# Shaping a nanobody against UPF0102 protein Pan44_44220

The target is the bacterial UPF0102 protein Pan44_44220.

Target sequence: MNPRGWLTRLLGDEGERIAARHLKSKGYRILARQARSRLGEIDLIARDRDVIVFVEVKSRRDQREGSPAEAVDRRKQRKLTQLALGWLKTRRLLGHPARFDVIAIRWDADGKPDIKHEQSAFDAADLGQMY

Starting nanobody, numbered sequentially along the chain: QVQLQESGGGLVQAGGSLRLSCAASGTFDVAVRMGWYRQAPGKEREFVAAINIFYNINYADSVKGRFTISRDNAKNTVYLQMNSLKPEDTAVYYCAVDVMLSSGGPLEYYWGQGTQVTVSS

This is the structural model for those sequences.
């Protein structure tokens, strides 16, 4: 039993709120939060001018296992690509300019967030034979 | 099942041009990423160029400025315009496509049979 499970979820929700505020301060328009489908969930979907931006939010207070600066692994990249394509398809936006961003949030000991926003953090799914 | 039909290969003199085409057909939802690889005799297959459904484009350093990739999403077709061809571009060129077979399904990779490009000096 994880007595801190609800606290972890609460901190994740705060990270997503911070990420949304960051995007708005940069002039993005938030299109969706926690966008769900049968495949899973996209943390944030935003618009940067004419580009649709799918955002993965990574938030950590303790960085003993991997840092937020680590790239989204290939399995997660493929999953996010599937989710993004589904979202675009249902809105008849397949082929519309889009990208994937990562927002990494790290809190210091005083609880102050440090935000790192990596634009175009990865491309849509790799061709499998490239590795 | 997805099928890839390549065309446009052939014999050309150095400095010449060729345009490769690859059409994806069959049962699938979307061709997410389409691209080209090549393999010269006795060498490993190497990446040439790719373009995804969002029009993000990547080129191998050896072909930047000479080759141009594009796609027609209505025809599920990818094109490779090859200019300023050199003898070292001689290879079998393979079309490769990363598709989503059905909404919510896994991404799968398909390869064409290859088309020969021969550049004489």
């Amino acid at each position: 039993m994880n007595p801190r499970g609800w606290l972890t979820r609460l901190l994740g929700d705060e990270g997503e709120r911070i990420a949304a505020r960051h995007l708005k301060s940069k002039g993005y328009r938030i299109l969706a939060r926690q966008a769900r489908s049968r495949l899973g969930e996209i943390d944030l979907i935003a618009r940067d001018r004419d580009v649709i931006v799918f955002v993965e939010v990574k938030s950590r207070r303790d960085q003993r296992e991997g840092s937020p600066a680590e790239a989204v692994d290939r399995r997660k990249q493929r999953k996010l690509t599937q989710l993004a394509l589904g979202w675009l398809k249902t809105r008849r936006l397949l082929g519309h300019p889009a990208r994937f961003d990562v927002i990494a949030i790290r809190w210091d000991a005083d609880g102050k967030p440090d935000i790192k926003h990596e634009q175009s953090a990865f491309d849509a799914a790799d061709l499998g034979q490239m590795y | 099942q997805v099928q890839l039909q390549e065309s446009g290969g052939g014999l050309v003199q150095a400095g010449g041009s060729l345009r490769l085409s690859c059409a994806a057909s069959g049962t699938f939802d979307v061709a997410v990423r389409m691209g080209w690889y090549r393999q010269a005799p006795g060498k490993e297959r190497e990446f040439v160029a790719a373009i995804n459904i969002f029009y993000n484009i990547n080129y191998a350093d050896s072909v930047k400025g000479r080759f141009t990739i594009s796609r027609d999403n209505a025809k599920n077709t990818v094109y490779l315009q090859m200019n300023s061809l050199k003898p070292e571009d001689t290879a079998v060129y393979y079309c490769a496509v990363d598709v989503m077979l059905s909404s919510g399904g896994p991404l799968e990779y398909y390869w064409g049979q290859g088309t020969q490009v021969t550049v004489s000096s």

All structures and changes in binding here come from computation, not measurement.

## I53V, Y55V, N56Q and D98E

Binder Ile53, Asn56 and Asp98 touch target Gly95, Asp123 and Leu127, respectively, while binder Tyr55 grazes target Gly95. What does replacing all four do?

Result: The variant is predicted to be advantageous and becomes the parent sequence. Val55 meets target Pro97, while binder Val53, Phe54 and Gln56 hydrogen-bond to the target backbone at Gly95, Ala98 and Ala124. These bonds may seat the nanobody's CDR2 loop more firmly.

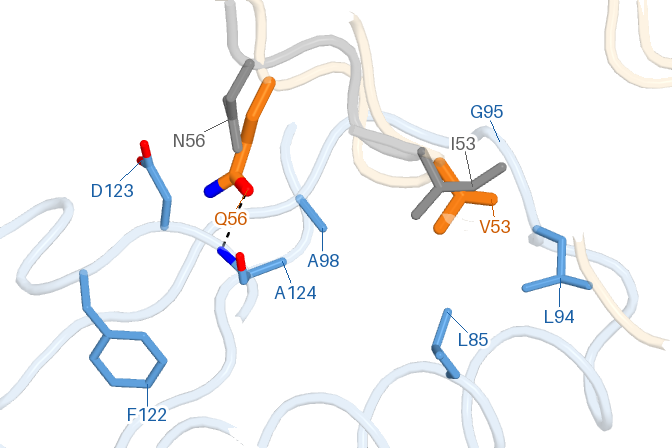
N56Q and I53V near target Gly95 and Ala124, with old side chains gray, new ones orange and target residues blue. Each close-up shows one of several predicted models, with close polar atoms joined by dashes; the discussion ignores those that don't recur across predictions.

## D29F, A96V, G105D and Y109F

Binder Asp29 forms a salt bridge with target Lys89, Ala96 and Tyr109 touch target Met130, and Gly105 brushes target Gln82. How do substitutions here fare?

Result: A large predicted loss. The variant cannot be placed reliably on the target, so contacts offer no explanation.

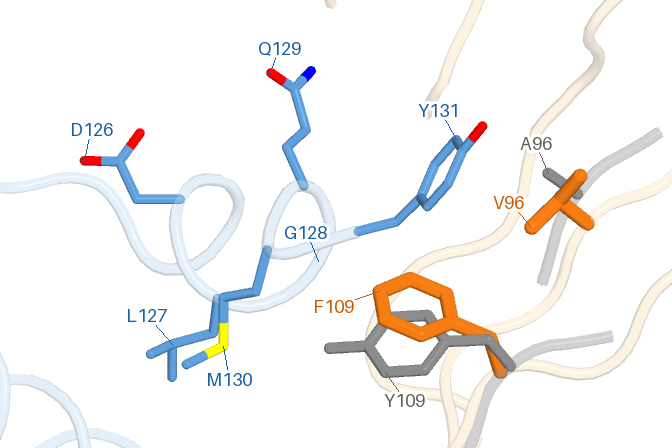
Y109F and A96V near target Leu127 and Met130.

## F54I and N58H

Binder Phe54 nestles among target Thr81, Ala84, Leu85, Leu88, Ala98, Phe100 and Ala124, while Asn58 skims target Asp123. What do isoleucine and histidine change?

Result: The pair is predicted to be damaging. His58 hydrogen-bonds to target Asp123, but Ile54 reaches only target Ala98 and Ala124, probably underfilling this hydrophobic pocket.

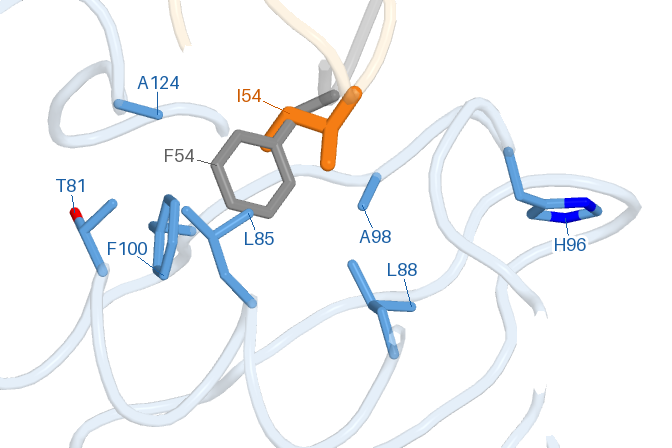
F54I among target Leu85, Leu88 and Phe100.

## N52W, V53E, V55I and M100L

Binder Asn52 grazes target Ala124, Val53 touches target Leu85 and Leu94, Val55 meets target Pro97, and Met100 contacts target Gln82 and Leu85. What if all four change?

Result: The predicted loss is large, and no trustworthy pose emerges. Bulk at 52 or charge beside the leucines could contribute.

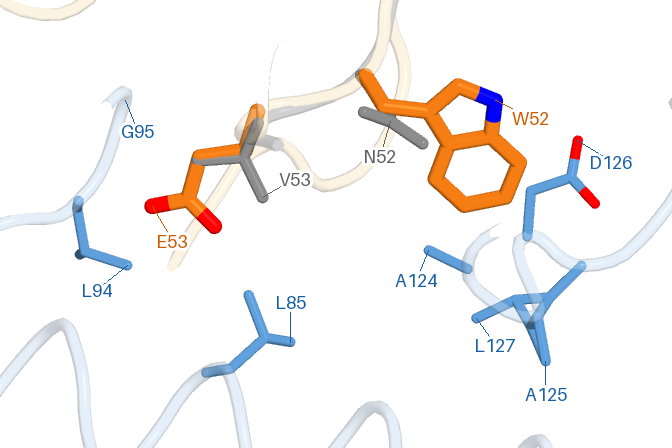
V53E and N52W, overlaid on the parent's pose, near target Leu94 and Ala124.

## G104D and L107F

In the binder's CDR3 loop, Gly104 hardly reaches target Leu39 and Gln82, and Leu107 brushes target Ala125. What do larger residues do?

Result: A predicted gain makes this the parent sequence. Asp104 touches target Leu39, and Phe107 lies against target Thr81, Gln82 and Leu127, plausibly filling space between the target's helix and tail.

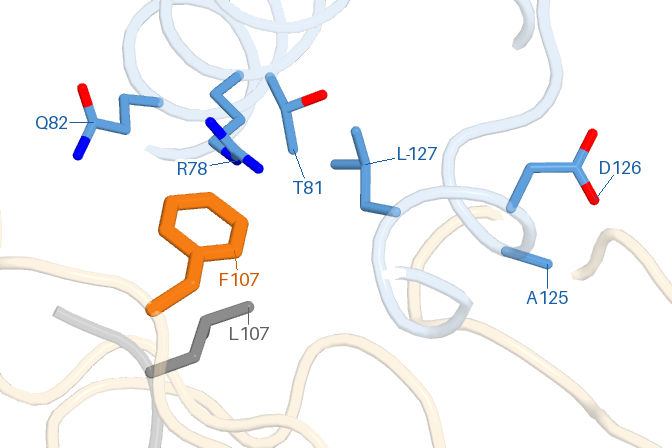
L107F beside target Thr81, Gln82 and Leu127.

## N52W and F54I

Binder Asn52 hydrogen-bonds to target Asp123, and Phe54 occupies the pocket. Can the aromatic group move to position 52?

Result: The move is predicted to be damaging. Trp52 reaches target Thr81, Phe100 and Phe122, but Ile54 misses target Leu85 and Leu88. The added ring apparently cannot compensate.

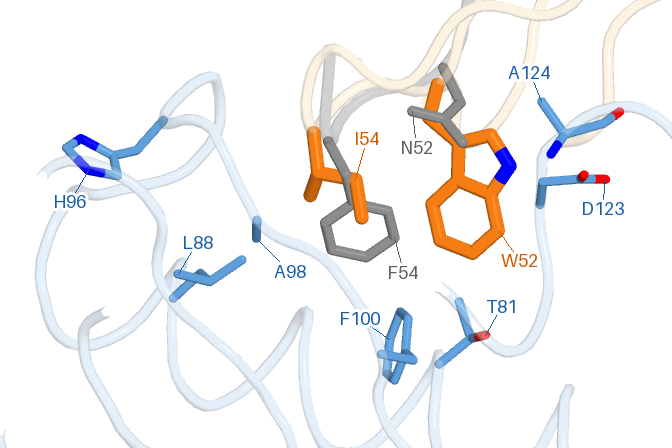
F54I and N52W near target Leu88, Phe100 and Asp123.

## S103H and G105Q

Binder Ser103 skims target Leu39, and the Gly105 backbone hydrogen-bonds to target Gln82. How do longer side chains fare?

Result: They bring a predicted loss. His103 rests on target Leu39 and Gln105 keeps the backbone bond, leaving the cause unclear.

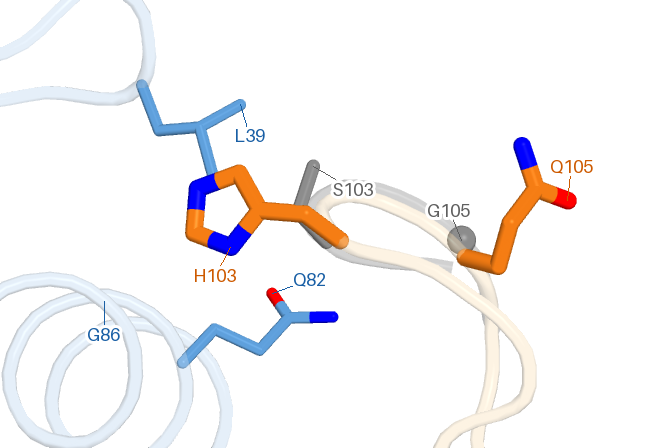
S103H and G105Q near target Leu39 and Gln82.

## V55R and F107W

Binder Val55 sits against target Pro97, and Phe107 against target Thr81, Gln82 and Leu127. What follows from enlarging both?

Result: This is predicted to be damaging, although Arg55 hydrogen-bonds to target Gly95. Trp107 trades target Leu127 for Ala125, and binder Phe54 loses target Ala84, suggesting a disturbed fit.

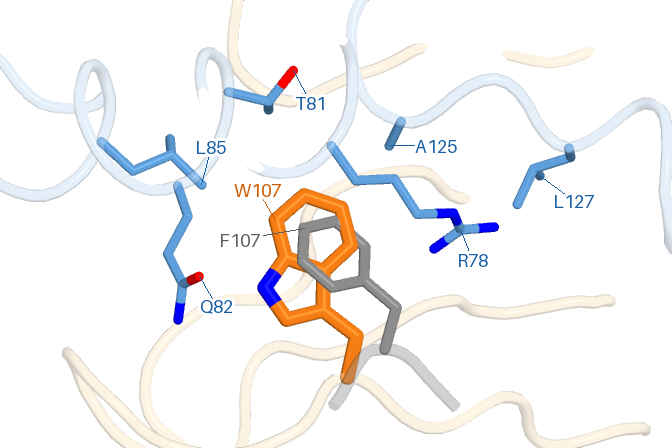
F107W among target Thr81, Gln82 and Ala125.

## R33K and N52S

Binder Arg33 hydrogen-bonds to the backbone of target Ala125, and Asn52 to target Asp123. What happens when both shrink?

Result: The pair is predicted to be advantageous and joins the parent sequence. Both new residues touch target Ala124, while binder Lys33 and Tyr37 meet target Leu127. Smaller side chains may let the tail settle closer.

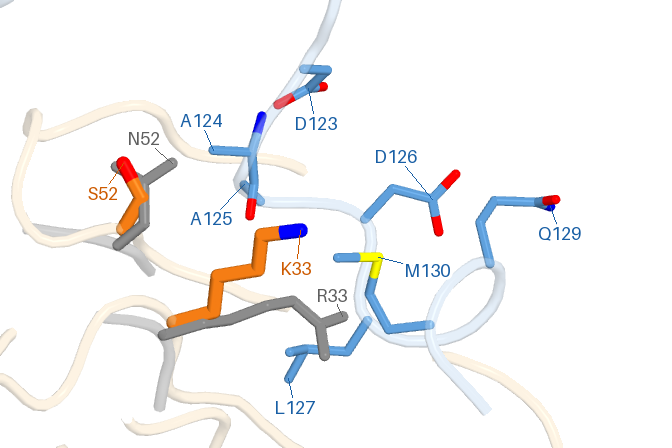
R33K and N52S near target Ala124 and Leu127.

## G105A and Y109N

Binder Gly105 grazes target Gln82, while Tyr109 hydrogen-bonds to target Arg78 and touches target Met130. Does replacing them matter?

Result: The substitutions are predicted to be tolerated, and the parent sequence stays. Asn109 keeps only the Met130 contact, so the tyrosine's bond seems dispensable.

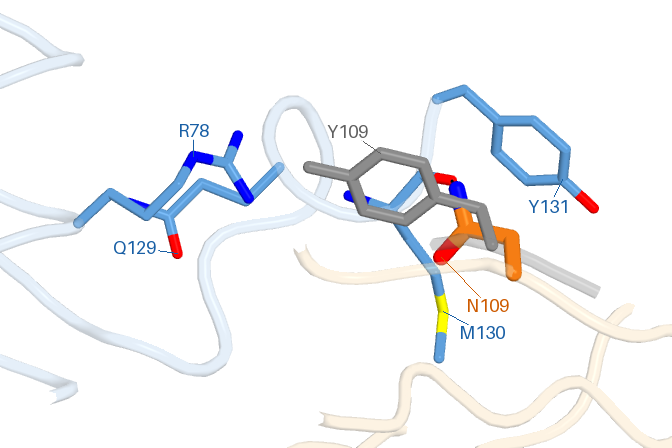
Y109N near target Arg78 and Met130.

## S103L and G105A

Binder Ser103 lightly contacts target Arg38, Leu39 and Gln82, the last also brushed by binder Gly105. What do nonpolar replacements bring?

Result: A loss is predicted. Leu103 reaches target Leu85 and Lys89, but binder Val53 leaves target Leu94 and Asp104 loses its bond to target Gln82, perhaps outweighing the new packing.

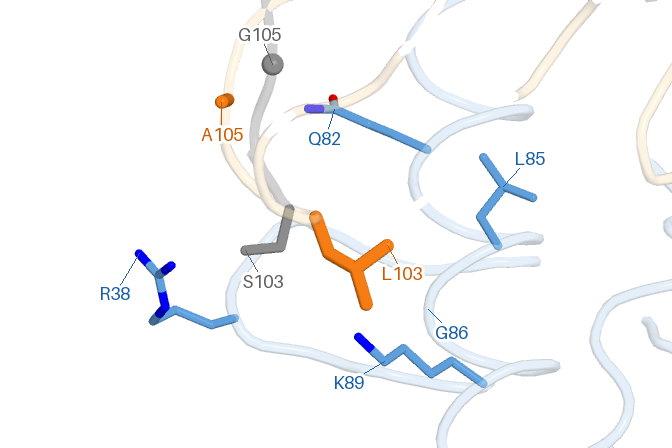
S103L and G105A near target Gln82, Leu85 and Lys89.

## V30I, S52N, V55R and Q56R

Binder Val30, Ser52 and Val55 touch target Leu85, Ala124 and Pro97, respectively, and Gln56 hydrogen-bonds to target Ala124. How does this more positively charged variant fare?

Result: It is predicted to be severely damaging, despite a salt bridge from Arg56 to target Asp123. Packing against target Pro97 disappears, and binder Phe54 loses target Thr81 and Ala84, suggesting that CDR2 is partly unseated.

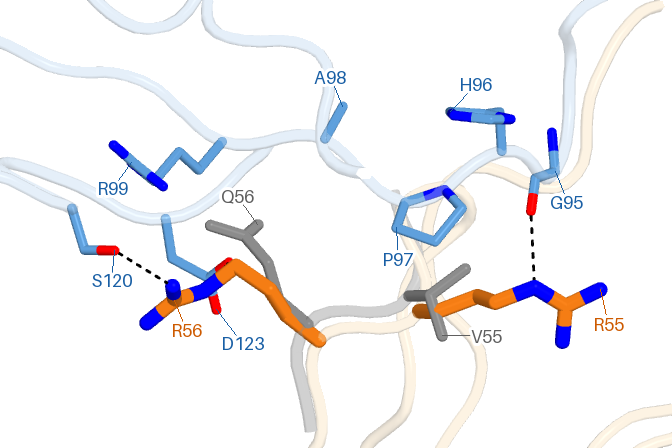
Q56R and V55R near target Pro97, Arg99 and Asp123.

## D29S, K33R, F54M and D104N

Binder Asp29 and Asp104 pair with target Lys89 and Arg38, Lys33 touches target Ala124 and Leu127, and Phe54 fills the pocket. What if all are exchanged?

Result: The set is predicted to be tolerated but is not kept. Met54 retains most pocket contacts, including both leucines. Arg33 pairs with target Asp123 and Asp126, possibly offsetting the lost salt bridges.

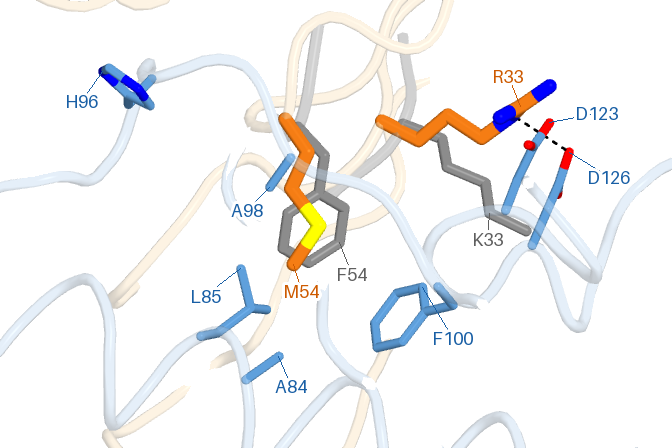
F54M and K33R near target Leu85, Phe100 and Asp126.

## E98D and Y109I

Target Arg78 forms a salt bridge with binder Glu98 and a hydrogen bond with binder Tyr109. What does shortening both partners do?

Result: Predicted binding is about unchanged, and the parent sequence stands. Both links vanish, though Asp98 bonds to the backbone of target Asp126, which may compensate.

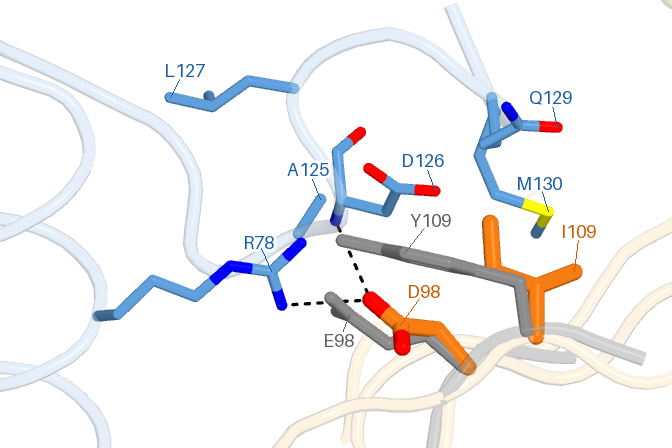
E98D and Y109I near target Arg78 and Asp126.

## S52D and Y109F

Binder Ser52 rests on target Ala124, while Tyr109 contacts target Arg78 and Met130. What comes of adding an acid and removing the tyrosine's hydroxyl?

Result: A predicted loss. Phe109 gains target Leu127, but Asp52 scarcely reaches target Ala124, and binder Phe54 loses target Thr81 and Ala84. A charge beside the pocket may be unwelcome.

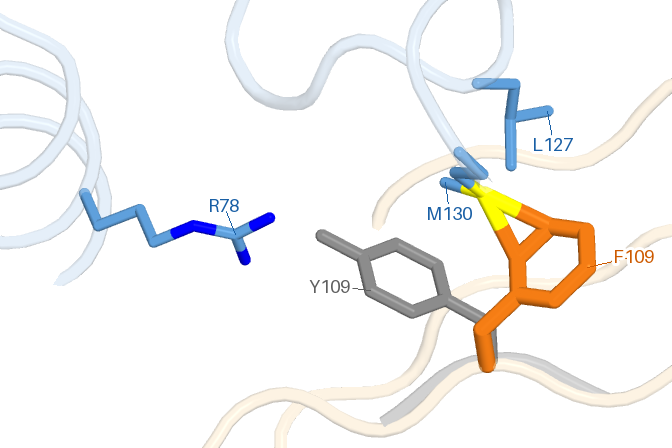
Y109F near target Arg78, Leu127 and Met130.

## K33R and N58R

Binder Lys33 touches target Ala124 and Leu127, and Asn58 hydrogen-bonds to target Asp123. Do arginines make a difference?

Result: They are predicted to be tolerated and are not carried forward. Arg33 bonds to the backbone of target Ala124 and Arg58 pairs with target Asp123, probably replacing interactions of similar worth.

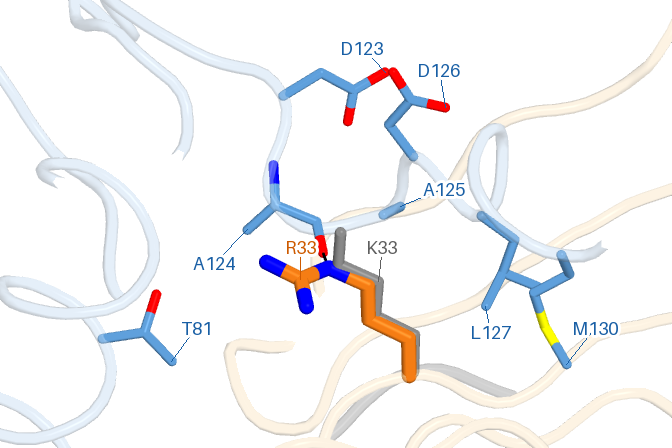
K33R near target Ala124, Ala125 and Leu127.

## M100L and Y109V

Binder Met100 lies against target Gln82 and Leu85, and Tyr109 against target Arg78 and Met130. How do compact, branched replacements fare?

Result: This variant is predicted to be advantageous and becomes the parent sequence. Leu100 keeps target Gln82, Val109 meets target Leu127, and binder Glu98 gains a bond to the backbone of target Asp126. The tail may fit better against CDR3.

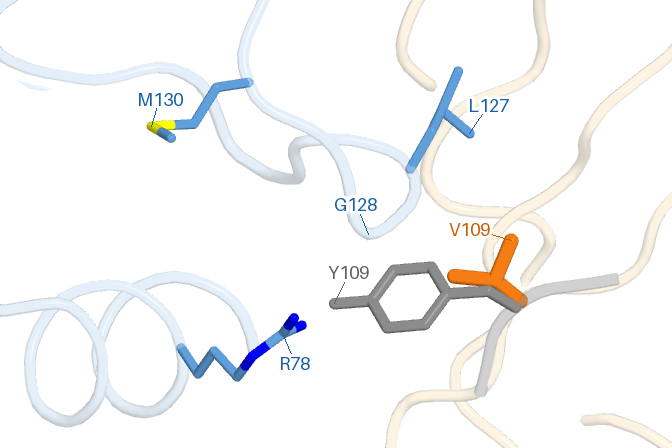
Y109V near target Arg78 and Leu127.

## V53L and D104S

Binder Val53 touches target Leu94, and Asp104 forms a salt bridge with target Arg38. What do leucine and serine do here?

Result: Together they give a predicted loss. Leu53 shifts to target Gly95, the salt bridge disappears, and binder Tyr37 and Ala96 lose target Leu127. Any of these could contribute.

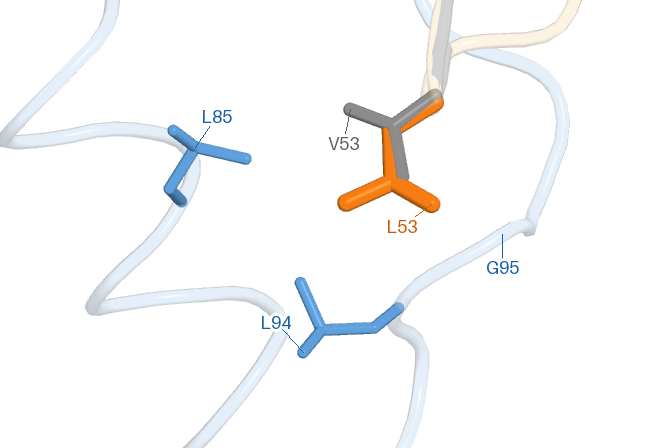
V53L near target Leu85, Leu94 and Gly95.

## The final design

The best design carries R33K, N52S, I53V, Y55V, N56Q, D98E, M100L, G104D, L107F and Y109V. It shows a large predicted gain over the start, with a confidently modelled interface.

Final sequence: QVQLQESGGGLVQAGGSLRLSCAASGTFDVAVKMGWYRQAPGKEREFVAAISVFVQINYADSVKGRFTISRDNAKNTVYLQMNSLKPEDTAVYYCAVEVLLSSDGPFEVYWGQGTQVTVSS

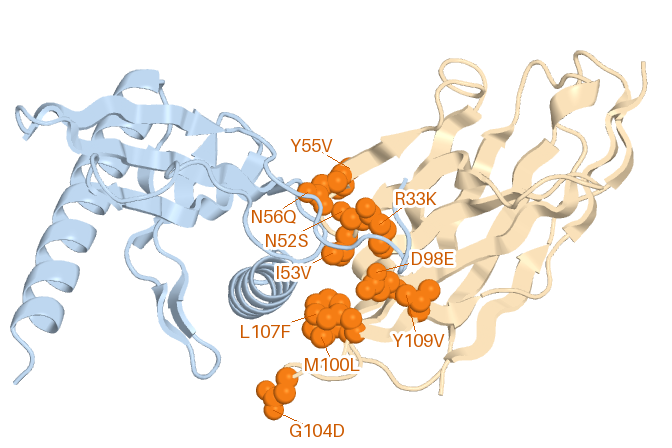
The final complex, with the target pale blue, the binder pale orange and substituted side chains as orange spheres.

## What this target wants

Every variant combines substitutions, so individual roles are inferred. The predictions favor a large hydrophobic side chain at binder position 54 that reaches target Leu85, Leu88 and Phe100: phenylalanine, or possibly methionine. Around it, they favor a small, neutral Ser52, valines at 53 and 55, and Gln56 bonding to the target backbone.

Target Leu127 offers another hydrophobic anchor, surrounded by binder Lys33, Tyr37, Ala96, Glu98 and Val109, while binder Phe107 and Leu100 cover the helix around target Gln82. Complementary charges complete the model, with binder Asp29, Lys33, Glu98 and Asp104 facing target Lys89, Asp123, Arg78 and Arg38, respectively.

The predictions disfavor variants with isoleucine at binder position 54, tryptophan or aspartate at 52, arginine at 55, or bulky residues at 103. They also argue against adding salt bridges at the expense of a well-filled pocket.